Tuning a minibinder against a cyanobacterial NYN domain protein

The starting design is a 73-residue minibinder with three helices. It sits against a largely helical surface of an NYN domain-containing protein from Cyanophyceae, whose sequence here may be just one domain. All structures and binding effects below are computed, not measured in a lab.

Target: MSINLVFGRIKMTSILGSSQIKTNNQEPLVSIYWDSQNVPFTERNAKLLVSFANLQGHLISAKVYYNSKCINMAYDKENLENLGFAGIDVPCPLKNSADNQLMADYLEDIHGNQPPDVAIIVSGDGDFKYLVLNQKKLSKKAIVVARQGNVKLSLKIVADEIYFLDELPNLVRNKAVI

Starting design: MKKISEKSLRLPRKLYNSFVDILKNNKGKSAKEIIKLFRKKAKKIAKDVDDDDIDYFKGMFDFMLFVFKRSLQ

Folding the sequences together gives this model.
């Protein structure tokens, strides 16, 4: 049996080891989880998502999940990091491996020192309904960002906030005044 | 819907940490054996979970199990 999930990828440096310190930031903590197989990564979309996340609060994590056996990793990885994204390569030939790693990282984040107050899920995949429901149970926000017409009904039913990529330029431009 | 307090998150966090430890310490075991360990540990922790918090705790277990089962290939 093979388990493809990775836990504890990066040990967080903390003043108190495992203690959470949140006293100096009144803004909601924002994390982006991007399913690049569902919503293709582009430099333009990455810039829009970062700007959109900063409207929601303080962006603490931006991760994009991909399979390097399906895309040019060397070029995409350098671009991702220059745009502020941690590229999470899941080079497993099995279907859904990147989605599983995304959800495992979310589970790690919500039990860690800086759980997201706002989780931005960049995907229309119905399996992410579990993430949305968990944020709602915590009285925290989940925002779905997807392509128009590409949101599964099971995700649409549970999500309170869904934005489409073609809406983001106007949202970011209008809010950037002042 | 009931707002979950920080106190109510202590046992779900313990469940998650136990979940990770079971995966790290039992790599040679079958999926069925690992799931049995998850259920056994979750049942033990659940004894300390208040009635008002049990639905969240159970949902967290189901979510963790869903992710684990999909990772088996």
């Amino acid at each position: 049996m093979s388990i493809n999930l990775v836990f504890g990828r990066i040990k967080m440096t903390s003043i108190l080891g495992s203690s959470q310190i949140k006293t100096n930031n009144q803004e909601p903590l924002v994390s982006i989880y991007w399913d690049s197989q569902n919503v293709p990564f582009t430099e333009r979309n990455a810039k829009l998502l970062v700007s959109f996340a900063n409207l929601q609060g303080h962006l603490i994590s931006a991760k994009v999940y991909y399979n390097s056996k399906c895309i040019n990793m060397a070029y995409d990885k350098e671009n991702l990091e220059n745009l502020g994204f941690a590229g999470i390569d899941v080079p497993c030939p099995l279907k859904n491996s990147a989605d599983n790693q995304l959800m495992a990282d979310y589970l790690e984040d919500i039990h860690g020192n800086q759980p997201p107050d706002v989780a931005i899920i960049v995907s229309g995949d119905g399996d992410f309904k579990y993430l949305v429901l968990n944020q709602k149970k915590l009285s925290k926000k989940a925002i779905v960002v997807a392509r128009q017409g590409n949101v599964k009904l099971s995700l649409k039913i549970v999500a309170d906030e869904i934005y489409f990529l073609d809406e983001l330029p106007n949202l970011v431009r209008n809010k950037a005044v002042i | 819907m009931k707002k979950i307090s920080e106190k109510s998150l202590r046992l779900p966090r313990k469940l998650y940490n136990s979940f990770v430890d079971i995966l790290k310490n039992n790599k040679g075991k079958s999926a069925k054996e690992i799931i049995k360990l998850f259920r056994k540990k979750a049942k033990k922790i659940a004894k300390d979970v208040d009635d008002d918090d049990i639905d969240y705790f159970k949902g967290m277990f189901d979510f963790m199990l869903f992710v684990f089962k999909r990772s088996l290939q």

The binder's third helix makes most of the contact. Its Met60, Phe63, Met64, Phe66 and Val67 cover a greasy patch around the target's Met103, Leu107 and Tyr130. Its Tyr56 hydrogen-bonds to the target's Asn134, and its Arg70 forms a salt bridge with the target's Asp127. On the first helix, Arg13 and Tyr16 meet the target's His111, while Phe19 and Leu23 lean on the target's Phe7.

Binder loop residues Lys27 and Ser30 have no lasting contact with the target. What happens on swapping Lys27 to Trp and Ser30 to Tyr?

Result: The mutant is predicted to bind far more weakly. Trp27 reaches the target's Ser2, Ile3 and Asn4, Tyr30 finds no partner, and the binder's Arg13 loses its hydrogen bond to the backbone of the target's His111. Bulky rings may disturb the loop, but neither swap can be singled out.

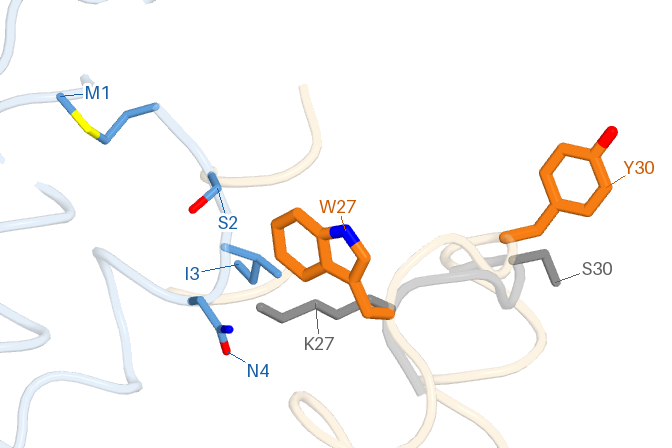
Lys27 to Trp and Ser30 to Tyr, with old side chains gray, new ones orange and the target's Met1 through Asn4 blue. Throughout, dashed lines are the polar contacts of just the one model drawn; a bond that most other predictions lack is treated as absent in the text.

Pro12, in the first helix, only grazes the target's His111. What does Pro12 to Ser do?

Result: Computed binding goes up, making this the best design so far. Ser12 hydrogen-bonds to His111, which proline's side chain cannot do, and that plausibly explains the gain. Elsewhere, the binder's Lys27 settles against the target's Leu5, and Tyr56 lets go of the target's Asn134.

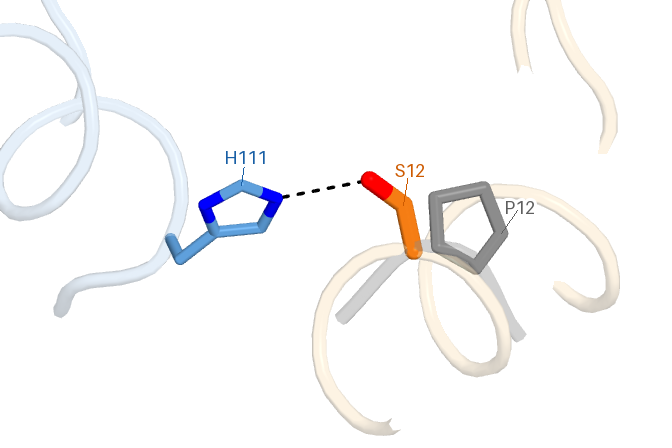
Pro12 to Ser beside the target's His111.

With Ser12 carried forward and Lys27 resting on the target's Leu5, how does Lys27 to Arg fare?

Result: Predicted binding is about the same, so Lys27 stays. Arg27 keeps the positive charge and just brushes the target's Asn4, suggesting that the Leu5 contact is worth little.

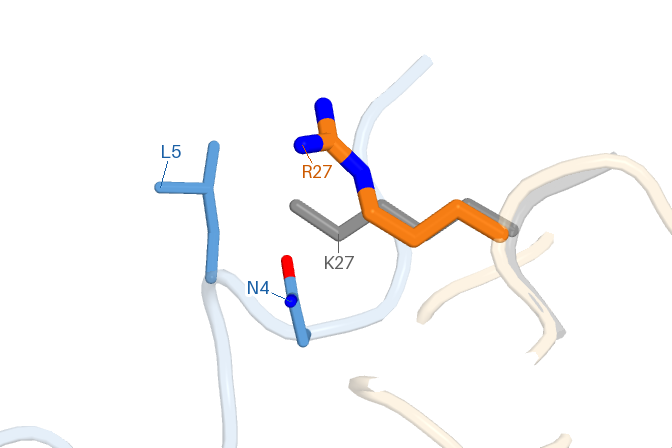
Lys27 to Arg near the target's Asn4 and Leu5.

Phe63, in the third helix, nestles among the target's Met103, Tyr106, Leu107, Tyr130, Leu131 and Asn134. What about Phe63 to Met?

Result: This swap is expected to reduce affinity and is dropped. Met63 keeps those neighbors except Asn134, and the binder's Met60 slips off the target's Leu107. A flexible chain probably fills this pocket less well than a flat ring.

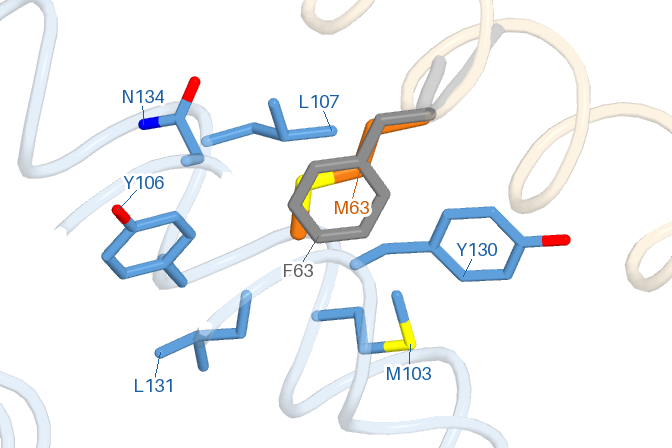
Phe63 to Met among the target's Met103, Tyr106, Leu107, Tyr130, Leu131 and Asn134.

Lys27 lies on the target's Leu5, and the binder's last residue, Gln73, skims the target's Leu94. What if Lys27 to Arg is paired with Gln73 to Asn?

Result: Computed binding hardly moves, and neither swap is kept. Both new side chains preserve the old chemistry and touch the same partners only lightly.

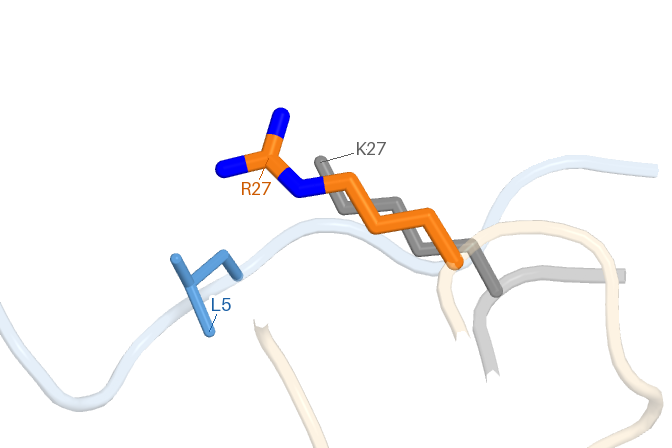
Lys27 to Arg next to the target's Leu5.

Back in the pocket around the target's Leu107 and Tyr130, what comes of Phe63 to Tyr?

Result: The mutant is predicted to bind more weakly, so Phe63 remains. Tyr63 hydrogen-bonds to the backbone of the target's Met103 but loses Asn134, while the binder's Met60 and Met64 give up contacts with the target's Ile110 and Leu107, respectively. Taken with the methionine swap, this suggests a pocket that fits a plain ring closely, with little room for a hydroxyl.

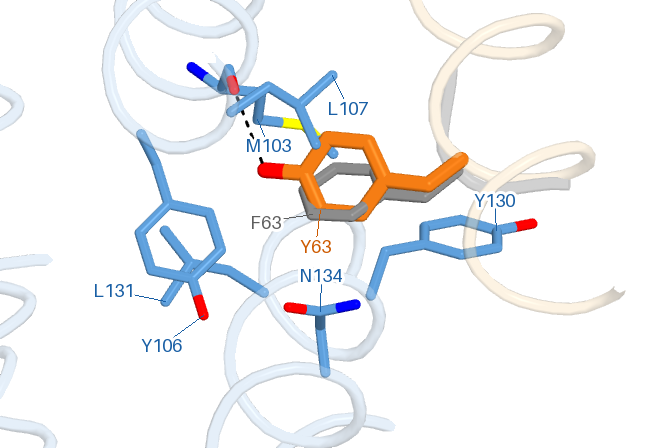
Phe63 to Tyr with the target's Met103, Tyr106, Leu107, Tyr130, Leu131 and Asn134.

Arg13 lies against the target's His111 and hydrogen-bonds to its backbone, while Phe66 covers the target's Met103, Asp127 and Tyr130. How do Arg13 to Phe and Phe66 to Met do together?

Result: Computed binding goes down sharply, and the pair is discarded. Phe13 touches the target's Ser14, Leu16 and His111 but cannot make the hydrogen bond, and Met66 no longer reaches Asp127. Either change, or both, could be responsible.

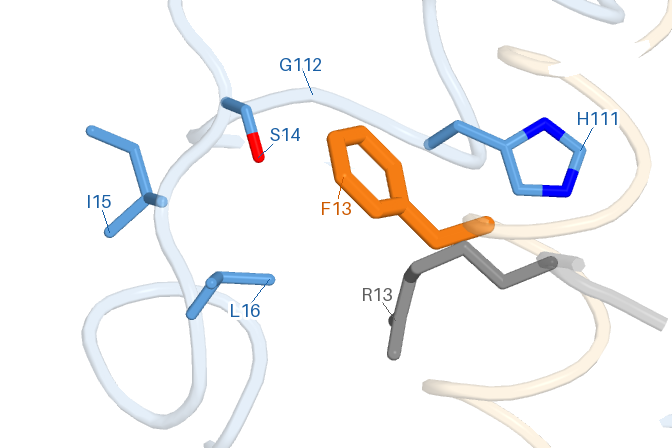
Arg13 to Phe near the target's Ser14, Leu16 and His111.

Tyr16 spans the target's Phe7, Leu107, Glu108 and His111, and Tyr56 rests on the target's Lys137 and Leu138. What follows from Tyr16 to Ala with Tyr56 to Met?

Result: The pair is expected to hurt binding and is left behind. Met56 retains its partners, but Ala16 only brushes the target's Ile10 and His111. The gap left by the ring at position 16 is a plausible cause, though that swap is not tested alone.

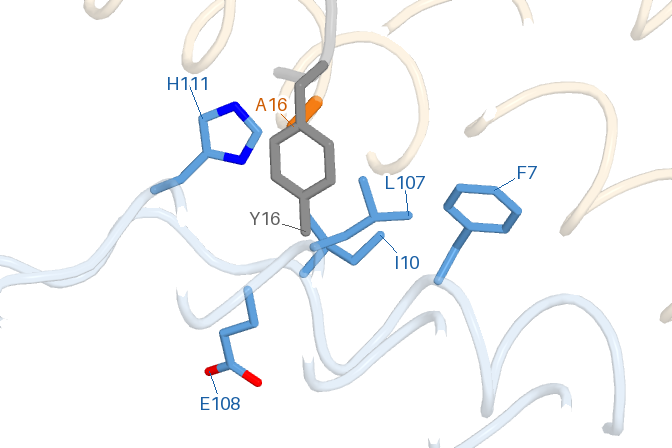
Tyr16 to Ala amid the target's Phe7, Ile10, Leu107, Glu108 and His111.

Lys2, near the start of the binder, makes glancing contact with the target's Ser139. Does Lys2 to Glu matter?

Result: Predicted affinity is essentially unchanged, and Lys2 stays. Glu2 is just as peripheral, which may be why reversing the charge has so little effect.

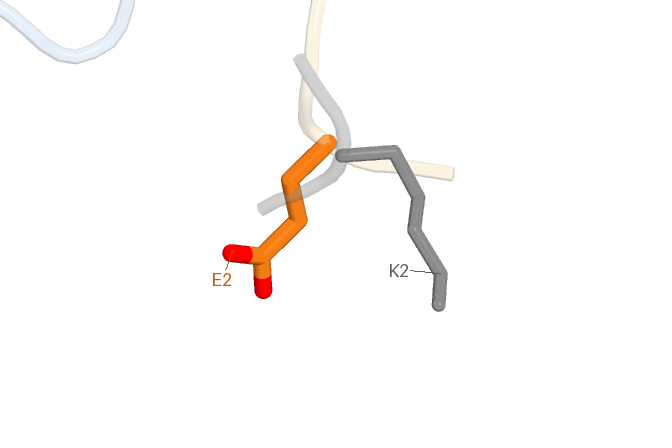
Lys2 to Glu, with no target residue close enough to draw.

Ser12 hydrogen-bonds to the target's His111. What does Ser12 to Glu bring?

Result: Weaker binding is predicted, so Ser12 is retained. Glu12 still hydrogen-bonds to His111 and also leans on it, but the binder's Tyr16 loses the target's Glu108 and its Ile4 loses the target's Leu138. The bond alone is evidently not enough, and a longer, charged side chain may shift how the binder sits.

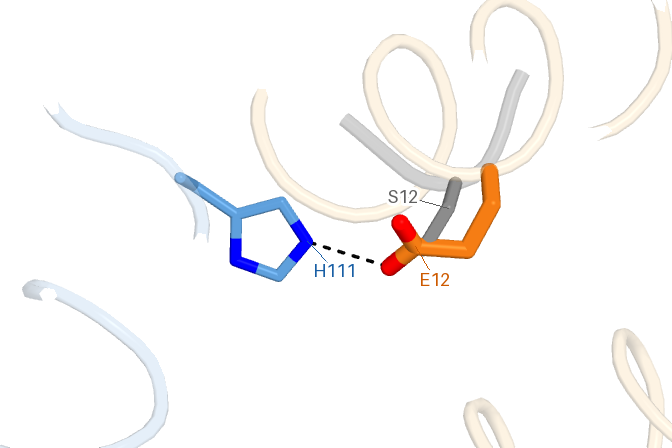
Ser12 to Glu beside the target's His111.

Phe19 in the first helix touches the target's Phe7, and Leu72 in the third touches the target's Ile3. What about Phe19 to Leu with Leu72 to Phe?

Result: Computed binding holds level, and the swaps are not adopted. Each new residue keeps its predecessor's partner, so these spots seem to accept either greasy side chain, unless opposite effects cancel.

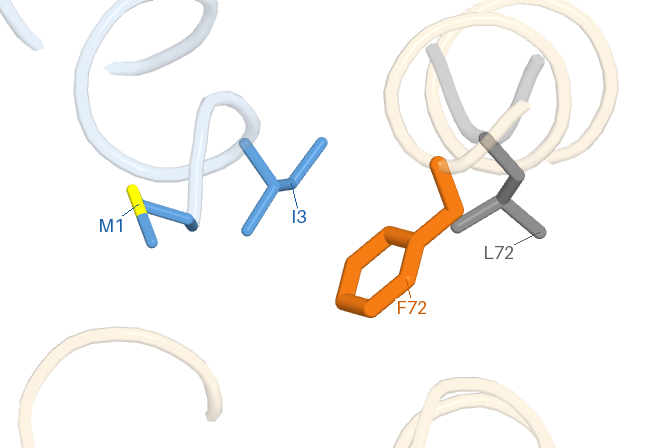
Leu72 to Phe near the target's Met1 and Ile3.

The binder's Met1 sits at the very edge of contact with the target's Ser139. What is the effect of Met1 to Gln?

Result: No real change in binding is predicted, and Met1 stays. Gln1 has no stable partner, but there was little to lose.

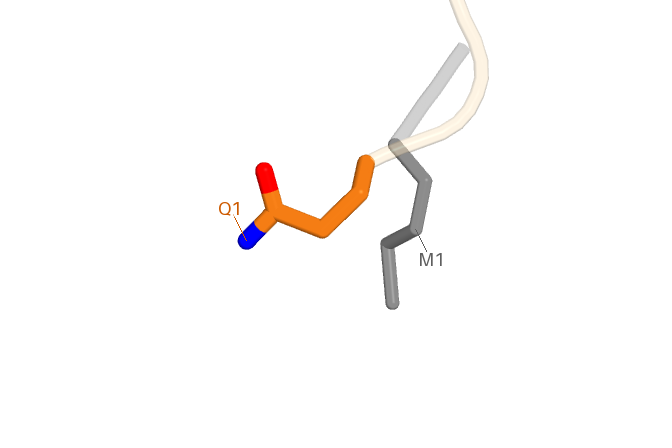
Met1 to Gln, with no target residue near enough to show.

In the third helix, Gly59 has no regular contact with the target, and Ser71 touches the target's Val6. How do Gly59 to Phe and Ser71 to Ile fare?

Result: This mutant is predicted to bind more tightly and becomes the best design so far. Phe59 lies across the target's Tyr130, Leu133, Asn134 and Lys137, while Ile71 meets the target's Ile3 and Asn100. The binder's Tyr56 regains its hydrogen bond to Asn134, though Phe19 and Met60 lose the target's Phe7 and Leu107, respectively. Larger hydrophobic side chains probably bury more surface on either side of the central patch, and the credit belongs to the pair.

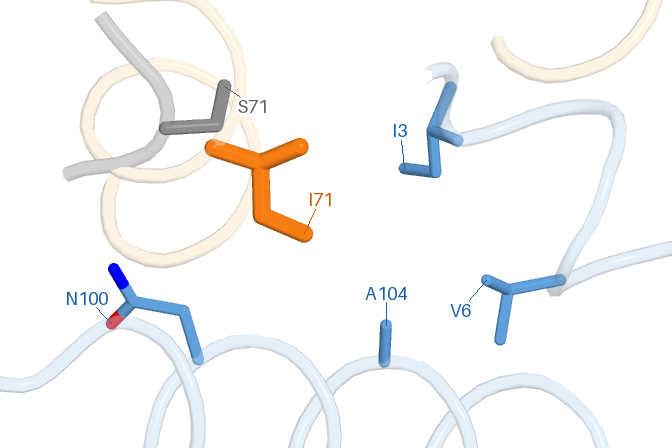
Ser71 to Ile among the target's Ile3, Val6, Asn100 and Ala104.

With Phe59 and Ile71 carried forward, Lys27 only skims the target's Asn4. What does Lys27 to Gln do?

Result: Predicted binding stays much the same, so the swap is not kept. Gln27 grazes the target's Ile3, and the positive charge here appears dispensable.

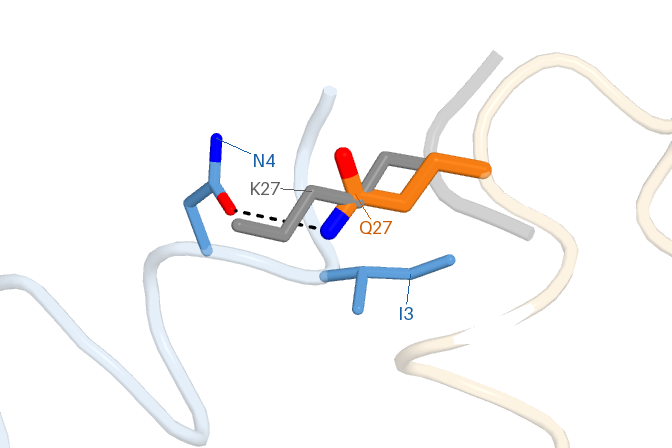
Lys27 to Gln near the target's Ile3 and Asn4.

Val20 in the first helix rests on the target's Phe7, while Arg39 in the second has no steady partner on the target. What happens with Val20 to Lys and Arg39 to Lys?

Result: The pair is expected to neither help nor hurt, and is set aside. Lys20 keeps Phe7 and forms a salt bridge with the target's Glu108, which Tyr16 now hydrogen-bonds as well. Lys39 stays clear of the target, and the binder's Ile71 loses the target's Ile3. The new polar bonds may only repay the cost of displacing water.

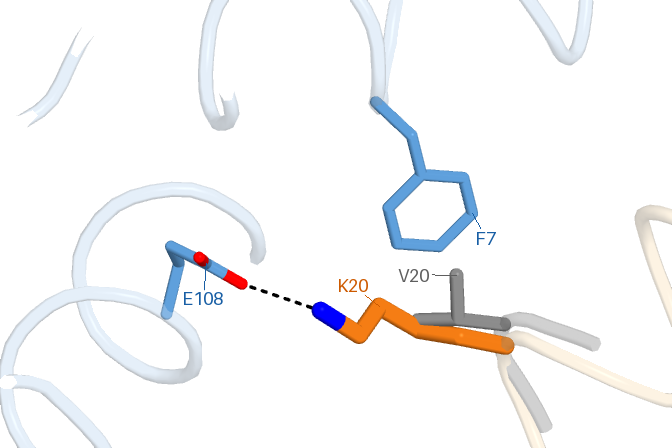
Val20 to Lys with the target's Phe7 and Glu108.

Asp55, in the third helix, makes no sustained contact with the target. What about Asp55 to Glu?

Result: Computed binding is little changed, and Asp55 stays. The longer side chain carries the same charge and still finds no partner.

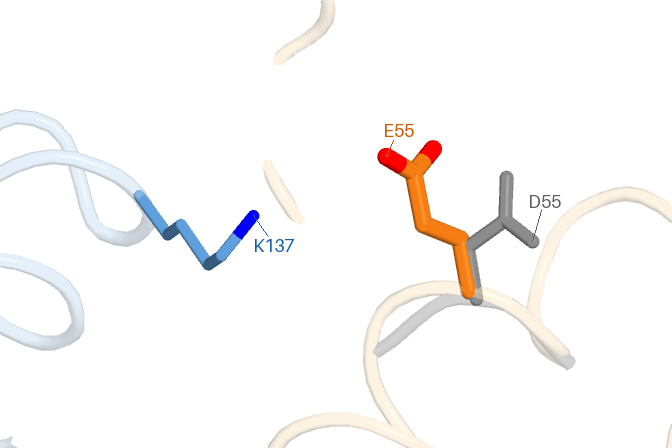
Asp55 to Glu near the target's Lys137.

The best design overall combines Pro12 to Ser, Gly59 to Phe and Ser71 to Ile. It is predicted to bind more tightly than the starting design, with a confidently modelled interface.

Final design: MKKISEKSLRLSRKLYNSFVDILKNNKGKSAKEIIKLFRKKAKKIAKDVDDDDIDYFKFMFDFMLFVFKRILQ

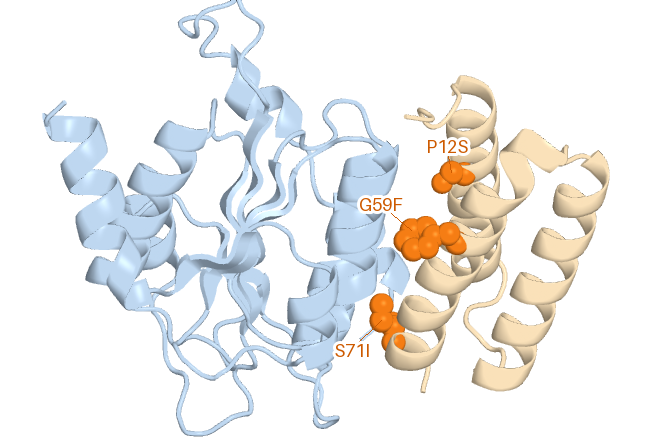
The final complex, with the target pale blue, the binder pale orange and the side chains that differ from the start as orange spheres.

For this target, the predictions favor a hydrophobic helix face over its Met103, Leu107 and Tyr130. On the binder, that means Phe63 at the center, flanked by Met64, Phe66 and Val67 and extended by the pair Phe59 and Ile71. Tyr56 and Arg70 make polar links to the target's Asn134, Asn100 and Asp127, although their individual worth is not isolated. Near the target's His111, the predictions favor a small hydrogen-bonding serine at binder position 12, with Arg13 and Tyr16 left in place. Greasy side chains such as the binder's Leu23 and Phe68 cover the target's Phe7.

The predictions argue against Met or Tyr at binder position 63, and Pro or Glu at 12. They also disfavor three combinations: Trp27 with Tyr30, Phe13 with Met66, and Ala16 with Met56. Polar swaps at the fringes offer little computed gain, and an extra hydrogen bond or salt bridge does not by itself mean tighter predicted binding.